Minibinder substitutions against a Flavobacteriaceae lipocalin family protein

The site on this lipocalin family protein from Flavobacteriaceae posed a problem of mixed chemistry. Its strands and loops set acidic and basic side chains among aromatic rings, so a binder had to cover nonpolar surface while meeting charges of both signs. The starting design was a helical minibinder of 92 residues.

Target sequence: MKKLTSFISKIASTLHIDLSDQEYSNSPLIGKWQAVSYTEKTYENGKLNDGDHFSYNEGRTFYIIFKKNGTFVQGERTENDVAEKISRKGTYSVENDKITLTYSGAPEGENTVILTFTITDDELTTHNDYERKDVDDVYRHISKRVFVKN

Starting binder: MSERELRRVVDAASDEAWERLGWYLSGQKGELFEHVKLKLHSIVRKQVREGGATSIDPDMLEEIYRALRKRGFSEDEIREFLEILRRRAARQ

Here is the predicted structure of the unmutated complex.
């Protein structure tokens, strides 16, 4: 293996330091991702109240494009659309296994979504865990969306 | 109305609600509503295929109400969405 690079690699790994332009230039997240399935569970006050699995189809699509400049767009096509259209956009950042999406035009304090993600064999999987309180009830929505790269 | 026509009505109502009610302005609420749209199509499919529905009838509205409620949308948000849906269904 290379000369003294083993020690430096260990330090960078431990500190999660980007050692090279390779990670920026070769980010596997950059590109267009087309959703193929969606799984969800909902909880009311800690009790499971619904669970579903859906496949995306010709009548409804969803996509995200992550760009090199740190921006993203996402969009859809519905039954009434002749073509895909952008639905939301903004900036993103990646830290470890998390994508932070910041939506343009959304109110401050409500403009951010943090997704946990994995990429395997040109398949992106995202997870969202969202909790809100309504009067005396707590609702939790856990979701998984699977994408394939275009 | 066919199943496809009912889905079109639901999609039109969803688009209007997205724009008018500011749901796209919230990061998490926008994400949640995008998932709900899939559930709404599933409800239409079920009501047509199992219940023989040919319109946005009260049973379908109740199931839509419950789906939104289970996901934490407020009573006011749901009522506004159902108002939009009823109005669009009447235009068929």
């Amino acid at each position: 293996m290379k000369k003294l690079t083993s020690f430096i690699s260990k330090i960078a790994s431990t500190l999660h330091i980007d050692l090279s332009d390779q990670e920026y230039s070769n980010s596997p997240l950059i590109g267009k991702w087309q959703a193929v399935s969606y799984t969800e569970k909902t909880y009311e006050n800690g009790k499971l109240n619904d669970g579903d699995h859906f496949s995306y189809n010709e009548g409804r699509t969803f996509y995200i494009i992550f760009k090199k400049n740190g921006t993203f767009v996402q969009g859809e096509r519905t039954e009434n659309d002749v073509a895909e259209k952008i639905s939301r956009k903004g900036t993103y950042s990646v830290e470890n296994d998390k994508i932070t999406l910041t939506y343009s035009g959304a109110p401050e304090g409500e403009n951010t979504v943090i997704l946990t993600f994995t990429i395997t064999d040109d398949e992106l999987t995202t997870h969202n865990d969202y909790e809100r309180k309504d009067v005396d009830d707590v609702y939790r929505h856990i979701s998984k969306r699977v994408f394939v790269k275009n | 109305m066919s199943e496809r026509e009912l889905r079109r009505v639901v999609d039109a109502a969803s688009d209007e609600a997205w724009e008018r009610l500011g749901w796209y302005l919230s990061g998490q609420k926008g994400e949640l509503f995008e998932h709900v749209k899939l559930k709404l199509h599933s409800i239409v499919r079920k009501q047509v295929r199992e219940g023989g529905a040919t319109s946005i009838d009260p049973d379908m509205l109740e199931e839509i109400y419950r789906a939104l409620r289970k996901r934490g949308f407020s009573e006011d948000e749901i009522r506004e969405f159902l108002e939009i849906l009823r109005r669009r269904a009447a235009r068929q």

All structures and effects described here were computed, with each effect resting on how a predicted interface was rated and none on measurement. Each candidate was built on and compared with the reference, the best design up to that point. A letter joined to a number, such as Y38, always denotes a target residue, while binder residues are given by position.

1. The first candidate combined W to N at position 18, L to M at 38 and G to Y at 72. The tryptophan had rested on R88, the leucine on Y38, F54, Y56 and R60, and the glycine backbone had hydrogen-bonded to R132. The modelled interaction got much weaker. The tyrosine reached Y130 and R132, but the asparagine made no steady contact and the methionine lost Y38, so reduced packing may have been the cost.

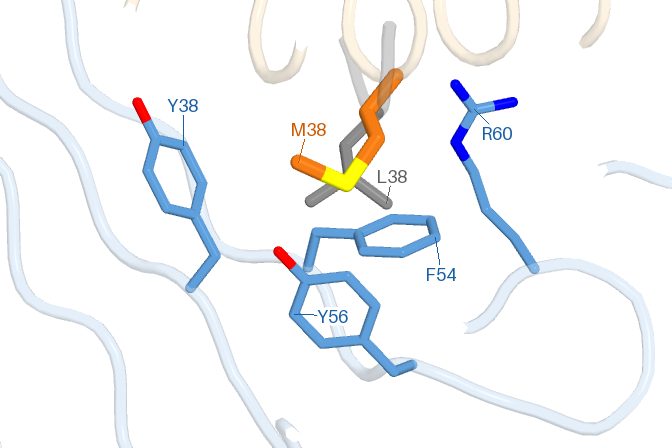
L to M at position 38 beside Y38, F54, Y56 and R60, with the old side chain gray, the new one orange and target residues blue. Throughout, dashed lines are the polar contacts of just the one model drawn; some don't hold up in repeat predictions, and the text doesn't count them.

2. D to Y at position 11 came with L to F at 32 and R to K at 69. The aspartate had contacted T78 and E79, the leucine H141, and the arginine had formed a salt bridge with D134. A much weaker modelled interaction resulted. Although the phenylalanine added Y130, the tyrosine kept only T78 and the lysine merely grazed Y139. The lost polar links plausibly outweighed the added ring contact.

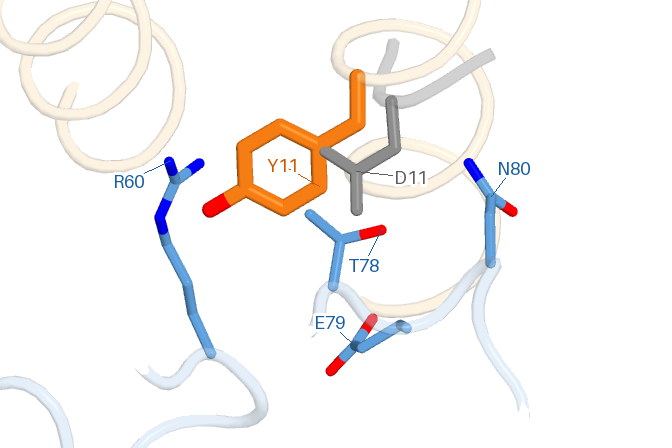
D to Y at position 11, with R60, T78, E79 and N80.

3. The substitutions were D to Y at position 15, near the like-charged E76; L to V at 25, against A106 and P107; and L to V at 38, on the aromatic patch of Y38, F54 and Y56. The modelled interaction weakened greatly. The tyrosine hydrogen-bonded to E76 and position 25 added G105, but the valine at 38 lost Y38 and R60, perhaps being too short to span the patch.

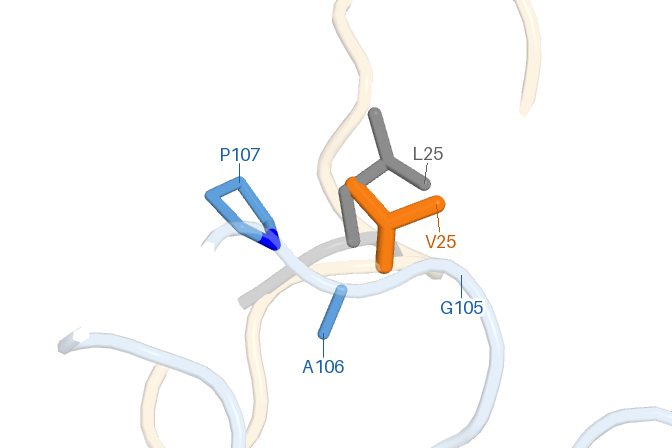
L to V at position 25, with G105, A106 and P107.

4. Q to F at position 28 was paired with K to S at 70. The glutamine had hydrogen-bonded to N128 and lain against V113 and Y130, while the lysine lay along N49 and D50. This made the modelled interaction far weaker. The phenylalanine met Y130 and R132 but could not replace the hydrogen bond, and the small serine hardly reached the target. Either loss could have mattered.

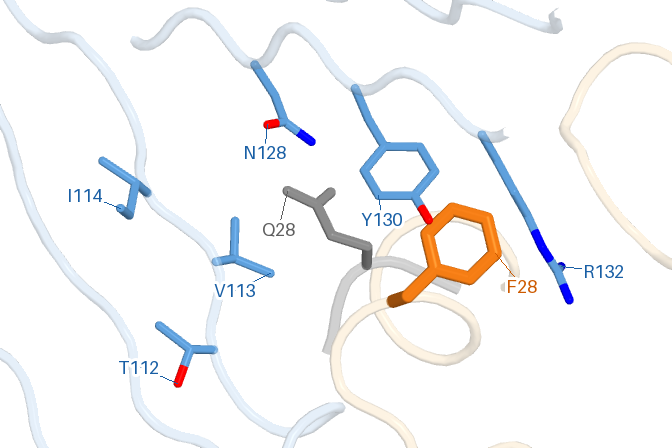
Q to F at position 28, with V113, N128, Y130 and R132.

5. This candidate carried R to M at position 7, Q to A at 28 and K to E at 39. The arginine had paired with E79, the glutamine with N128, and the lysine with D50 and D52. The modelled interaction was much weaker, and no reliable pose emerged. Placing an acid where two aspartates awaited a positive charge was one plausible cause.

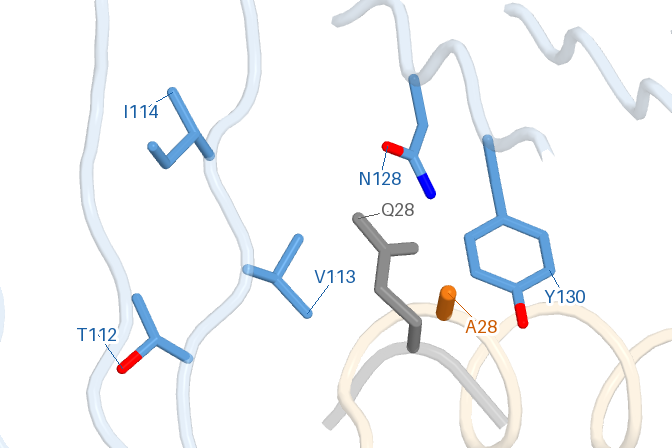
Q to A at position 28, with V113, N128 and Y130.

6. L to R at position 32 accompanied G to R at 72. The leucine had touched H141, and the glycine had met R132 through its backbone. The modelled interaction got stronger, and this candidate became the reference. Both arginines packed against Y139, and the one at 72 formed salt bridges with E44, D134 and D137. That acidic cluster probably offset their closeness to the positive R132, though neither substitution was tested alone.

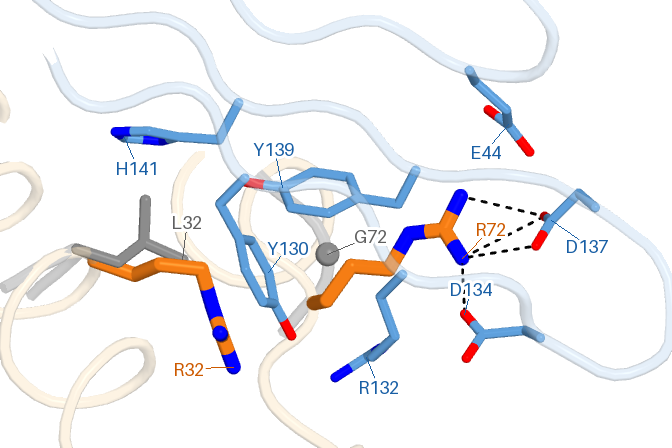
G to R at position 72 and L to R at 32, with E44, R132, D134, D137 and Y139.

7. Next came G to A at position 27 and H to I at 35. The glycine backbone had bonded to R88 and E110, and the histidine had packed against and hydrogen-bonded to Y38, E40 and H141. Much of the modelled interaction's strength was lost. The alanine barely made contact, and the isoleucine offered only nonpolar packing on Y38 and F54, suggesting that the vanished hydrogen bonds mattered.

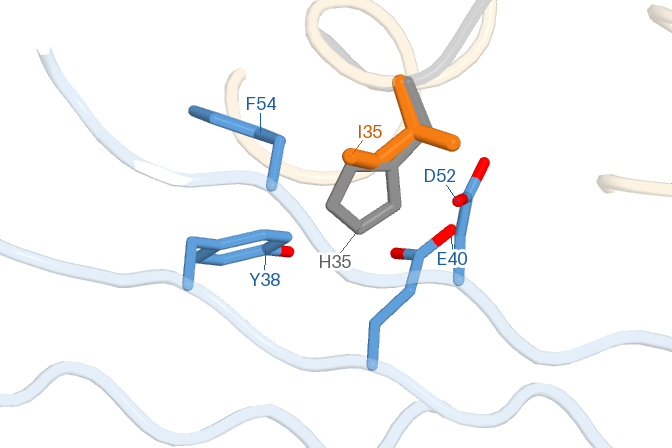
H to I at position 35, with Y38, E40, D52 and F54, the old binder overlaid on the new pose.

8. S to D at position 26 was combined with E to S at 31. The serine had bonded to the E110 backbone, while the glutamate had bridged R88 and R145, hydrogen-bonded to Y103 and touched V113. The modelled interaction became far weaker. The aspartate put a negative charge near E110, and the new serine kept only a hydrogen bond to R88. Both changes likely spoiled the charge match.

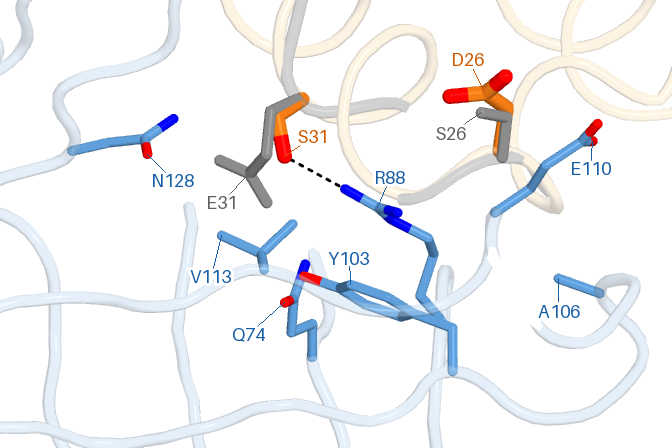
E to S at position 31 and S to D at 26, with R88, Y103, E110 and V113.

9. E to L at position 31 and H to R at 35 replaced the partner of R88 and R145 and the partner of Y38, E40 and H141. The outcome was a much weaker modelled interaction. The leucine retained only V113. The arginine held Y38 and H141 but sat near R145, so an attraction to that residue had apparently given way to repulsion.

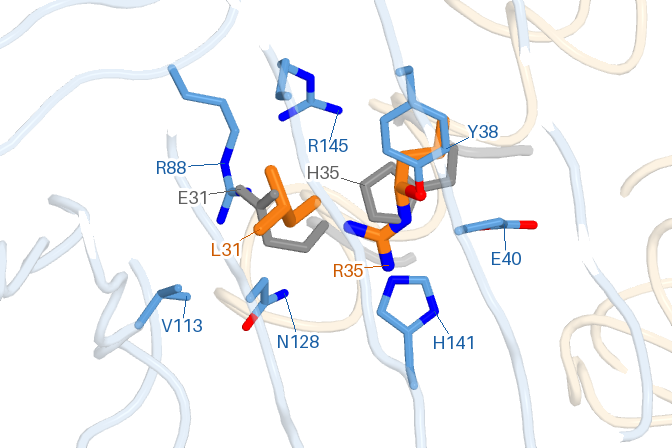
H to R at position 35 and E to L at 31, with Y38, R88, V113, H141 and R145.

10. Here E to L at position 31 joined Y to E at 24 and R to E at 91. The glutamate had paired with R88 and R145, the tyrosine had brushed S87 and R88, and the arginine had no steady contact. The modelled interaction weakened sharply. Neither new glutamate held the target, and the leucine again touched only V113. With candidates 8 and 9, this pointed toward a need for the acid at 31.

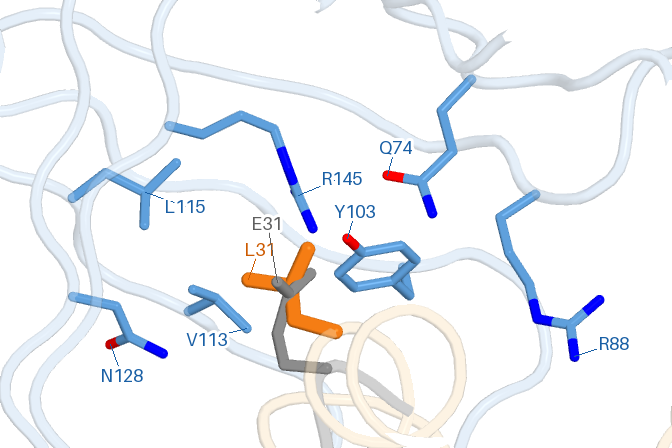
E to L at position 31, with R88, Y103, V113 and R145.

11. R to I at position 4 and K to M at 70 replaced a salt bridge partner of E79 and a lysine lying along N49 and D50. The modelled interaction got far weaker. No trustworthy pose was available to explain this, although losing positive charges near acidic residues may have contributed.

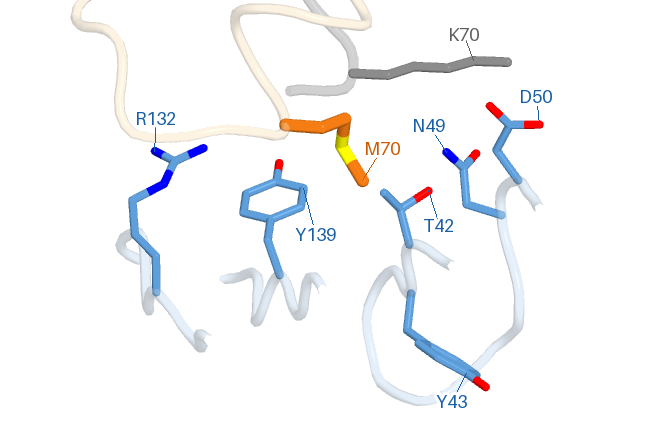
K to M at position 70, with T42, N49, D50 and Y139.

12. Q to N at position 28 and E to D at 34 each shortened a side chain. The glutamine had contacted V113, N128 and Y130, and the glutamate had sat near E76. The modelled interaction proved much weaker. The asparagine lost V113 but kept the other two, and the aspartate gained a salt bridge with R88. These contacts did not readily explain so large a drop.

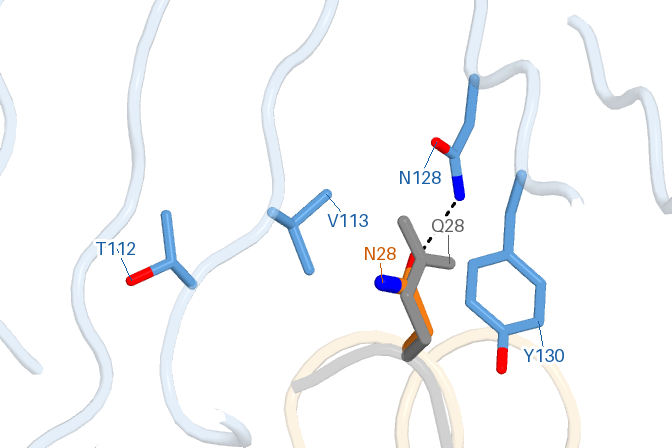
Q to N at position 28, with V113, N128 and Y130.

13. L to Y at position 38 came with K to N at 39. The leucine had covered Y38, F54 and Y56, and the lysine had bridged D50 and D52 while resting on F54. A large weakening of the modelled interaction followed. The tyrosine touched F54 and R60 but neither target tyrosine, and the asparagine scarcely reached D52. Poorer fit and lost salt bridges were both likely factors.

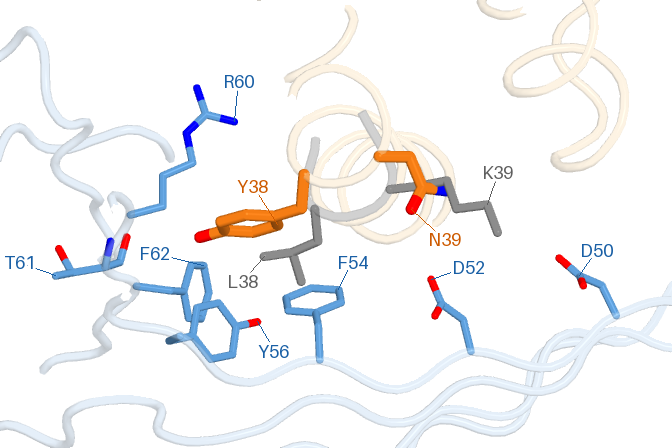
L to Y at position 38 and K to N at 39, with D50, D52, F54, Y56 and R60.

14. The substitutions were S to N at position 26, G to A at 27 and R to I at 32. The serine had bonded to the E110 backbone, the glycine to R88 and E110, and the arginine had packed on Y139. The modelled interaction got weaker, and the pose shifted. The asparagine bonded to E110, the alanine lost R88 but met Y103, N111 and T112, and the isoleucine touched H141. Positions 4 and 7 lost their salt bridges to E79, possibly because the added methyl at 27 displaced the binder.

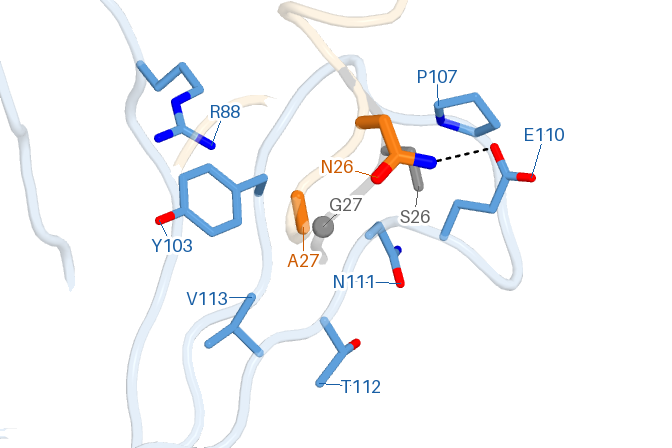
G to A at position 27 and S to N at 26, with R88, Y103, E110, N111 and T112.

15. K to E at position 37 and R to E at 45 reversed two charges. The lysine had paired with E76 while lying against R60, and the arginine had paired with E58. The modelled interaction was far weaker, with no dependable pose. Acids facing those former partners would be expected to repel them.

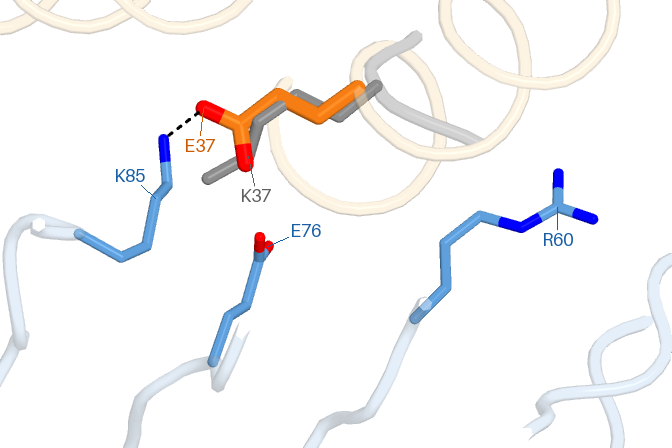
K to E at position 37, with R60, E76 and K85.

16. R to M at position 8 was combined with L to K at 25 and S to N at 26. The arginine had contacted N80, the leucine G105 and A106, and the serine the E110 backbone. The modelled interaction strengthened, making this the new reference. The methionine kept N80 and added E79, the lysine kept the leucine's contacts, and the asparagine bonded to E110 and, through its backbone, R88. The binder's aspartate at 15 also gained a salt bridge with R60. These small additions may have acted together, since the same asparagine had not sufficed in candidate 14.

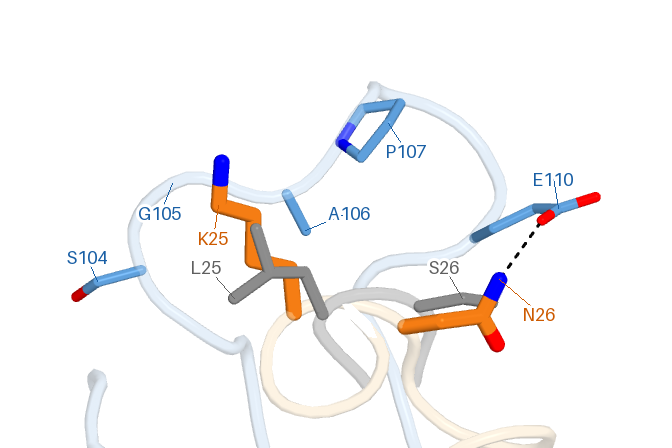
L to K at position 25 and S to N at 26, with G105, A106, P107 and E110.

Candidate 16 was the best design overall, with a confidently predicted interface and a stronger modelled interaction than the start. It carried the two substitutions from candidate 6 along with its own three.

Final binder: MSERELRMVVDAASDEAWERLGWYKNGQKGERFEHVKLKLHSIVRKQVREGGATSIDPDMLEEIYRALRKRRFSEDEIREFLEILRRRAARQ

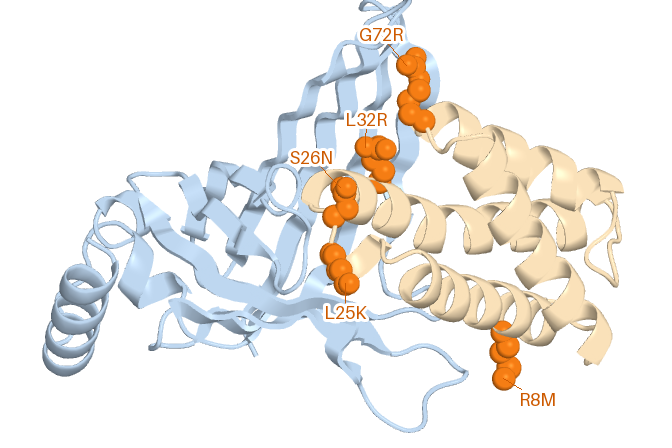
The final complex, with the target pale blue, the binder pale orange and side chains that differ from the start as orange spheres.

Because substitutions always came in groups, the preferences at individual positions remained inferences. The predictions favored an interface carried mainly by the binder's second helix: glycine at 27 for a close backbone approach, glutamine at 28 against N128 and Y130, glutamate at 31 between R88 and R145, a hydrogen-bonding histidine at 35, and leucine at 38 on the aromatic patch. Around this core they favored positive side chains facing target acids, at 4 and 7 for E79, 37 for E76, 39 for D50 and D52, 45 for E58, 70 near D50, and 72 for E44, D134 and D137. Arginine at 32, methionine at 8, lysine at 25 and asparagine at 26 suited the best model. The changes to avoid, by these predictions, were placing acids opposite the target's acids, trading salt bridges or hydrogen bonds for nonpolar contact, and altering side-chain size at 27, 28 or 38.